An arginine stands near the end of an exposed β-strand in the target, a bacterial DUF5615 domain-containing protein, placing a positive charge beside backbone groups that another strand can pair with. The partner here is a 92-residue minibinder. All structures and binding outcomes are predictions, with no affinity measurements behind them.

Target sequence: MASVGHDVVWAGDWPEDPGDEIILARAYDDRGILVTLDKDFGELAVFRGSPHCGILRLVDFRASQQAAVCVQVLRKHADELAAGAIITAEPGILRIRNPHHPPS

Starting binder: SPPLLAEIYEAMAKELGISVEEFKARISAMPGAEIIIIEDDDGDDPEVILILPKGEETEEIVEKMKKLPDFDVKATVDGDTVKIKVKKKKPS

The binder's first strand runs alongside the target's. Binder Ile35, Ile37 and Glu39 form a ladder of backbone hydrogen bonds with target Gly92, Leu94, Ile96 and Asn98, while binder Ile36 and Ile38 rest against target Ile96. Binder Glu39 and Asp41 form salt bridges with the arginine, Arg97. Each candidate is built on, and compared with, the working design, the best sequence so far.

## Candidate 1: E57L

Incorporating E57L is predicted to leave affinity about the same. Neither glutamate nor leucine at this position in the binder's third helix keeps contact with the target, so the added hydrophobic surface appears to have no partner. The substitution is not kept.

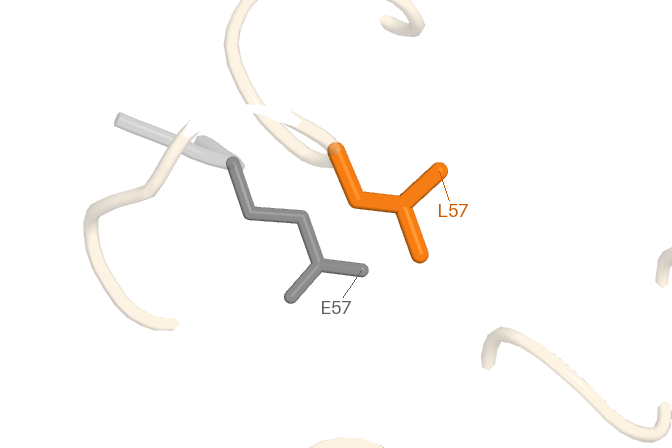
E57L, with the old side chain gray and the new one orange; target residues, blue in close-ups, are too distant to appear. Here and below, any dashes link polar atoms that lie close in one sampled model; the discussion ignores those that don't recur across predictions.

## Candidate 2: E39S, D42N, K83E

Carrying E39S, D42N and K83E, the binder is predicted to bind better than the working design. Binder Ser39 gives up the salt bridge to target Arg97 but retains the backbone bonds to Ile96 and Asn98. In the binder's adjoining loop, Asn42 hydrogen-bonds to target His100, which Asp42 only leaned against. Position 83, in the fourth strand, has no lasting target contact either way.

The new hydrogen bond may help, as may less crowding of negative charge in this acidic stretch, but no substitution can be credited alone. All three enter the working design.

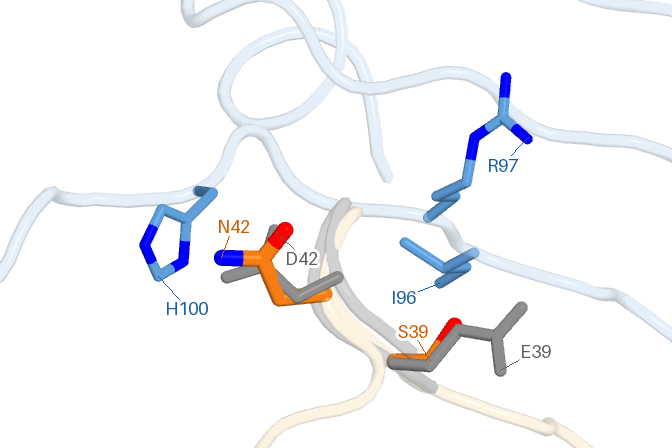
E39S and D42N beside target Ile96, Arg97 and His100.

## Candidate 3: I35M, I37K, D41S

The I35M, I37K and D41S variant's predicted grip is far looser than before, and it has no reliable bound arrangement. In the working design, Ile35 and Ile37 pair with the target strand and Asp41 forms the remaining salt bridge to target Arg97. Serine forfeits that charge, and lysine would put a positive charge near target Arg95. Either could hurt, though the effects cannot be separated. The set is dropped.

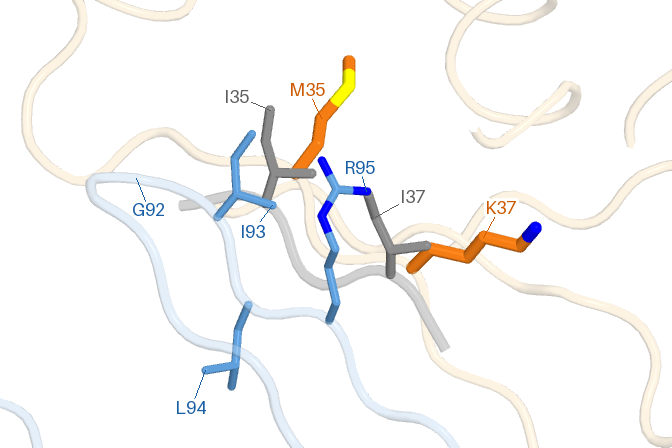
I37K and I35M laid onto the earlier pose, with target Gly92 through Arg95.

## Candidate 4: E34Q, I36M, I37Y

The binder bearing E34Q, I36M and I37Y is predicted to underperform the working design by a wide margin. Binder position 34 stays at the fringe, and Tyr37 preserves isoleucine's backbone bonds and its contact with target Arg95. Binder Met36 lies against target Leu94, whereas Ile36 lay against Ile96. Altered packing may contribute, but the cause is not isolated, and none is kept.

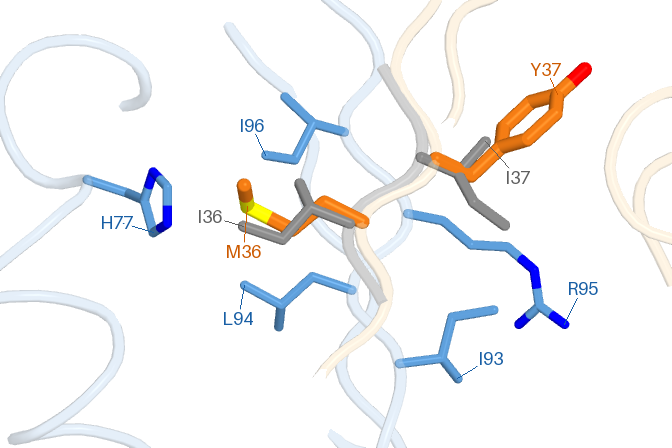
I37Y and I36M with target His77 and Ile93 through Ile96.

## Candidate 5: E34K

Following E34K, the complex shows essentially unchanged binding in the prediction. Binder Glu34 only grazes target Lys76 and Gly92, and lysine grazes Gly92 alone. Indifference to a charge reversal suggests that this end of the strand contributes little electrostatically. Glu34 stays.

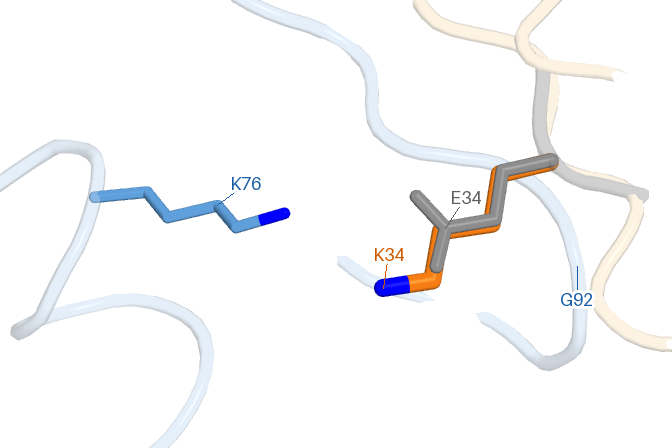
E34K near target Lys76 and Gly92.

## Candidate 6: I35F

Incorporating I35F is expected to reduce affinity sharply. Binder Ile35 holds one end of the ladder, bonding to the backbone of target Gly92 and Leu94; with phenylalanine, no dependable complex emerges. Hydrophobicity alone seems insufficient, perhaps because isoleucine's branching at the β-carbon favors the extended backbone that pairing requires. Ile35 stays.

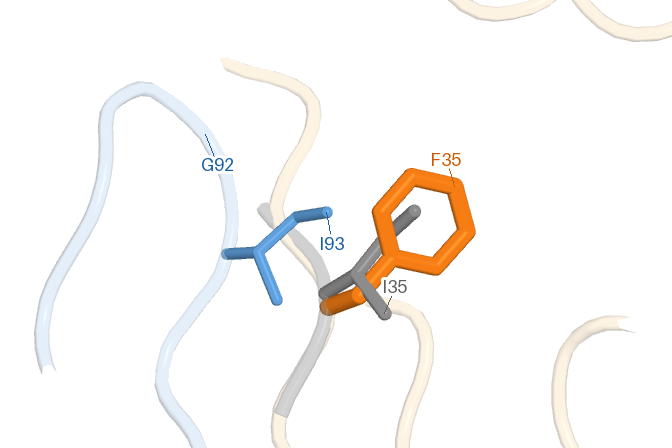
I35F laid onto the earlier pose, beside target Gly92 and Ile93.

## Candidate 7: S39A

Carrying S39A, the binder is predicted to bind far worse than the working design. It also sits differently: binder Ser39 pairs with target Ile96 and Asn98, but Ala39 bonds to and rests against Gly92, at the opposite end of the target strand. The lost bonds belong to the backbone, so they do not explain why removing a hydroxyl matters so much. Serine is retained.

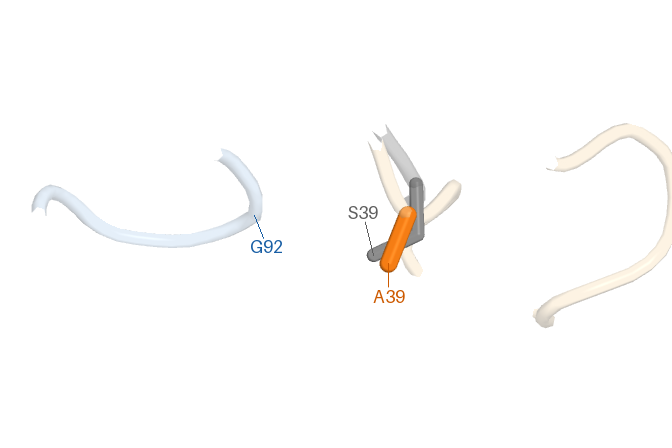
S39A beside target Gly92, with the old binder laid onto the new pose.

## Candidate 8: N42I

The N42I variant's computed grip is about as tight as before. The binder changes pose, and its Ile42 has no lasting contact to replace asparagine's hydrogen bond with target His100. That bond therefore looks dispensable, a reason for caution in crediting it with the gain in candidate 2. Asn42 remains.

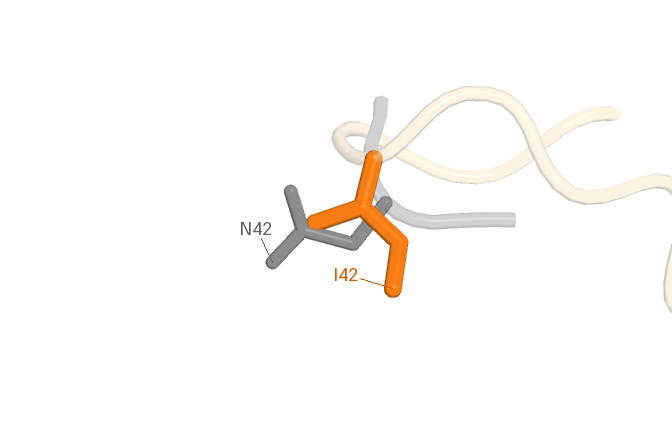
N42I, with the old binder laid onto the new pose and no target residue near enough to draw.

## Candidate 9: I37N

The binder bearing I37N falls far short of the working design in predicted binding. Binder Ile37 forms the middle of the ladder, pairing with target Leu94 and Ile96 and lying against Arg95. The asparagine variant cannot be placed with confidence. A polar side chain with weak strand preference plausibly undermines both packing and pairing, and it is not kept.

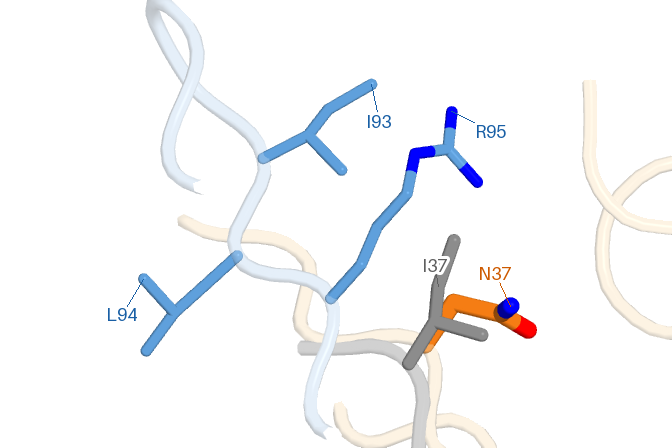
I37N laid onto the earlier pose, with target Ile93, Leu94 and Arg95.

## Candidate 10: I37Y

Following I37Y, the modelled complex shows severely impaired binding. Yet Tyr37 keeps the backbone bonds and the contact with target Arg95, binder Pro2 now meets Arg95 too, and binder Asp40 gains a hydrogen bond to target His100. These contacts do not explain the loss, although tyrosine, like asparagine, lacks isoleucine's compact, β-branched shape. I37Y alone could account for the result of candidate 4, and Ile37 stays.

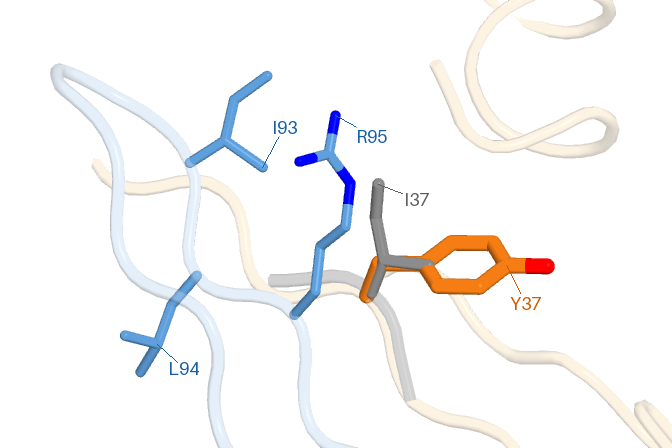
I37Y with target Ile93, Leu94 and Arg95.

## Candidate 11: D44E

Incorporating D44E is not expected to alter affinity appreciably. The substitution lengthens a binder loop side chain while conserving its charge, and neither version steadily engages the target. The working design is unchanged.

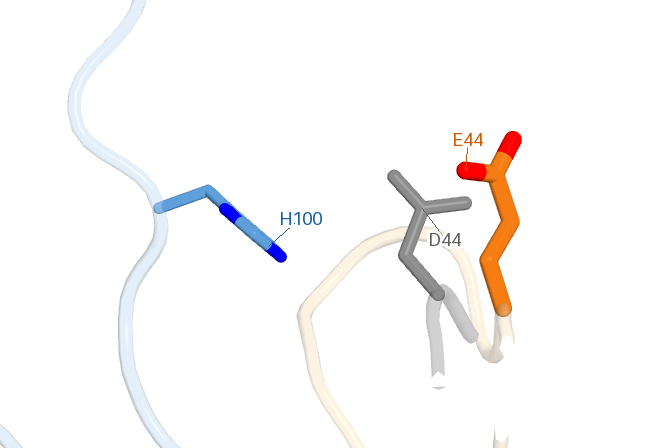
D44E with target His100.

## Candidate 12: I38W

Carrying I38W, the binder is computed to bind much worse than the working design. Binder Ile38 makes a nonpolar contact with target Ile96, whereas the tryptophan variant finds no convincing position on the target. The indole ring may be too bulky to fit beside the paired strands. Ile38 is retained.

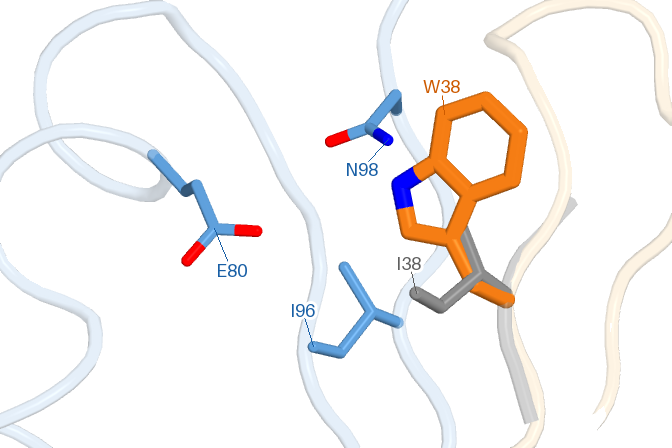
I38W laid onto the earlier pose, with target Glu80, Ile96 and Asn98.

## Candidate 13: I35D

The I35D variant's predicted hold on the target is much looser than before. The pairing of binder Ile35 with target Gly92 and Leu94 gives way to an uncertain arrangement. Aspartate is charged and a poor strand former; together with the phenylalanine result, this suggests a need for a branched aliphatic residue. The substitution is dropped.

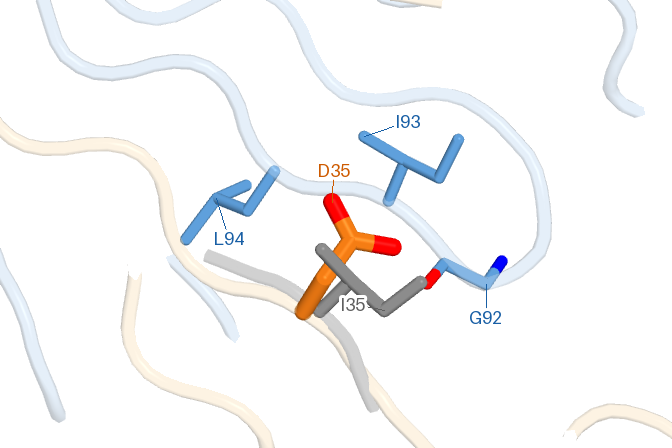
I35D laid onto the earlier pose, with target Gly92, Ile93 and Leu94.

## Candidate 14: I36D

The binder bearing I36D is predicted to underperform the working design badly, and no trustworthy complex results. Binder Ile36 lies against target Ile96, where a carboxylate would probably lose water without gaining a polar partner. Ile36 stays.

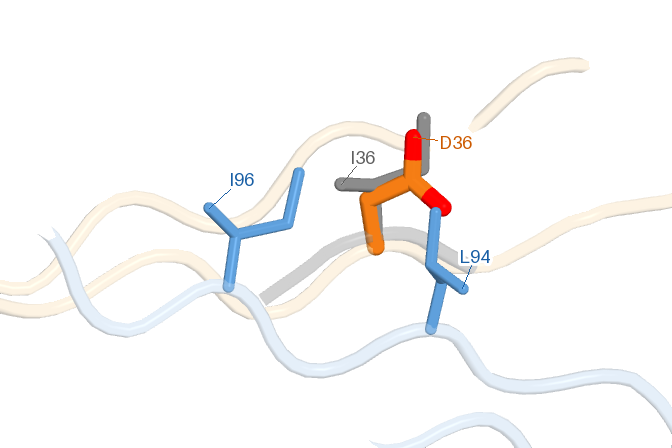
I36D laid onto the earlier pose, beside target Leu94 and Ile96.

## Candidate 15: I36M, D41W, D44H

Following I36M, D41W and D44H, predicted binding is greatly impaired and the binder's placement is unresolved. Binder Asp41 ordinarily pairs its charge with target Arg97, bonds to the backbone of Asn98 and touches His100. Tryptophan cannot supply the salt bridge, but methionine may also disturb packing against target Ile96, and histidine's effect at the uninvolved position 44 is not isolated. None is carried forward.

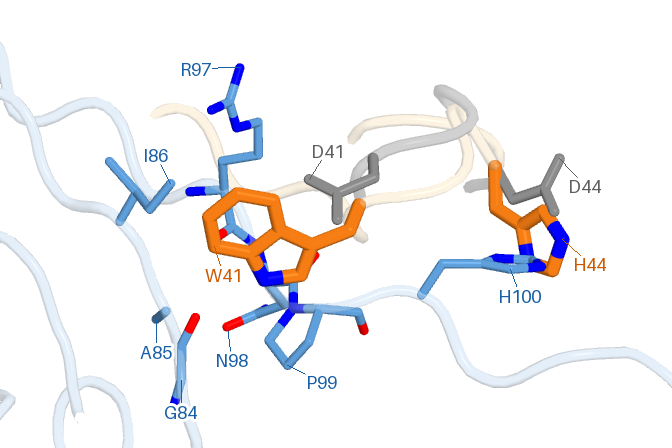
D41W and D44H laid onto the earlier pose, with target Gly84 through Ile86 and Arg97 through His100.

## Candidate 16: I36M, S39Y, D40Q

Incorporating I36M, S39Y and D40Q is predicted to lower affinity greatly, leaving no well-defined complex. All fall in the binder's pairing strand, where Ile36 meets target Ile96, Ser39 belongs to the ladder, and Asp40 only brushes target Arg97, Asn98 and His100. Tyrosine might crowd the strands, though any of the substitutions could contribute. The working design stands.

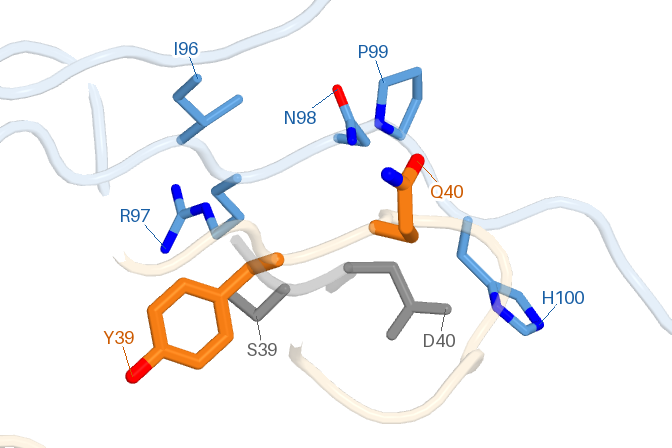
S39Y and D40Q laid onto the earlier pose, with target Ile96 through His100.

## Candidate 17: D40N

Carrying D40N, the binder is predicted to bind better than the working design. Aspartate's glancing contacts give way to a hydrogen bond from binder Asn40 to target Asn98, and neighboring binder Asp41 now also presses against target Arg97. Asparagine is nearly the same size as aspartate but is neutral and can donate hydrogen bonds, which plausibly suits the target's amide. D40N joins the working design.

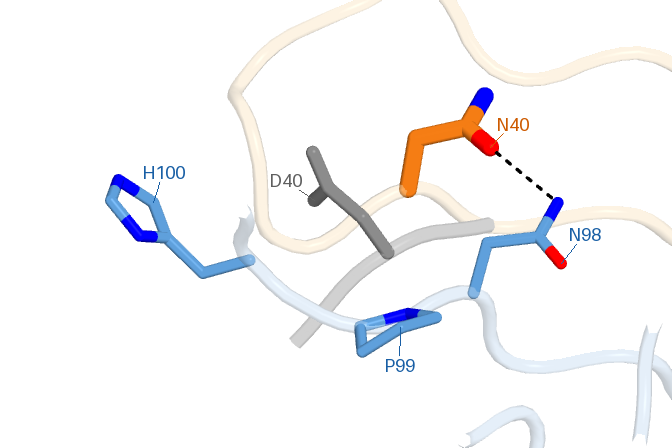
D40N with target Asn98, Pro99 and His100.

## Candidate 18: I36A

The I36A variant's modelled grip is far looser than before. The binder shifts, and its Ala36 merely skims target Ile93, Leu94 and Arg95 instead of resting on Ile96. Alanine adds no charge, so this result and I36D together point to a need for nonpolar bulk, strand preference or both. Ile36 is retained.

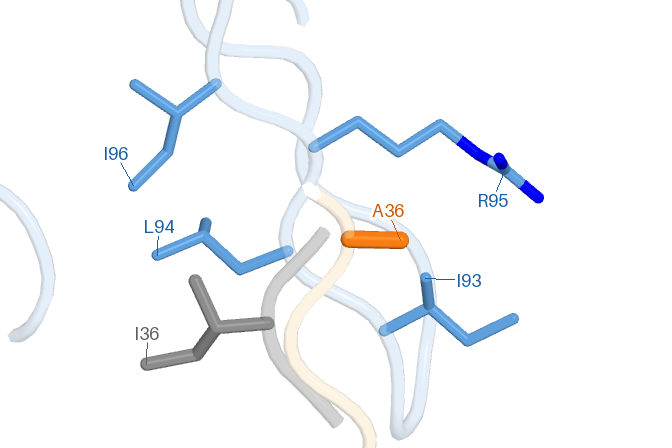
I36A with target Ile93 through Ile96.

## Candidate 19: S39H

The binder bearing S39H is expected to perform far below the working design. Binder Ser39 pairs with target Ile96 and Asn98, while the histidine variant has no assured binding position. Size alone is an unlikely cause, since glutamate supports the pairing and alanine does not; a polar side chain without a ring may fit best. Serine stays.

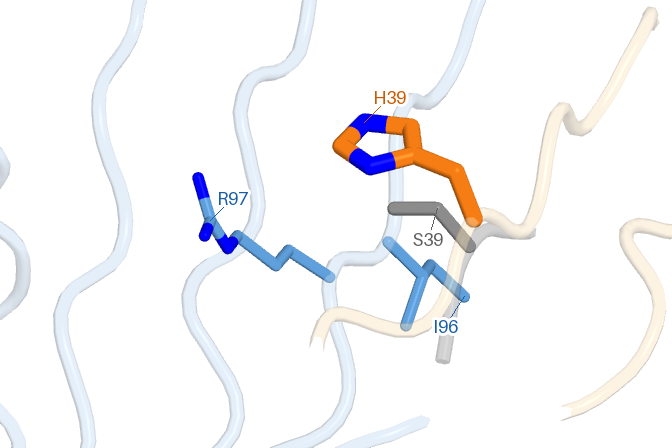
S39H laid onto the earlier pose, beside target Ile96 and Arg97.

## What the target favors

The best design is candidate 17, which carries E39S, D40N, D42N and K83E and is predicted to bind far better than the starting binder, with a confidently modelled interface.

Final binder: SPPLLAEIYEAMAKELGISVEEFKARISAMPGAEIIIISNDNGDDPEVILILPKGEETEEIVEKMKKLPDFDVKATVDGDTVEIKVKKKKPS

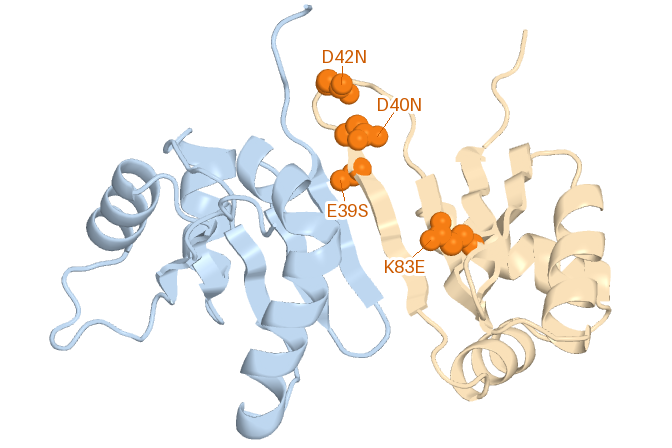
The final complex, with the target pale blue, the binder pale orange and side chains that differ from the start as orange spheres.

The predictions favor a binder strand that pairs through positions 35, 37 and 39 with the target backbone from Gly92 to Asn98. Isoleucine is preferred over every replacement tried at binder positions 35 to 38. Binder Ile36 covers target Ile96 and binder Ile37 lies against target Arg95, while Ile38 shows no steady contact in the final complex.

Farther along, the preference turns polar: serine at 39, asparagine at 40 to hydrogen-bond with target Asn98, and aspartate at 41 to pair with target Arg97 while touching Pro99 and His100. The case for Asp41 rests on its contacts and on combined substitutions only. Binder positions 34, 42, 44 and 57 tolerate the single substitutions tried, without gain.

The predictions argue against aromatic rings at 35, 37, 38 and 39, charged or polar residues at 35 to 37, and alanine at 36 or 39. They favor a β-branched, nonpolar strand followed by small polar residues that meet the target around Arg97 and Asn98.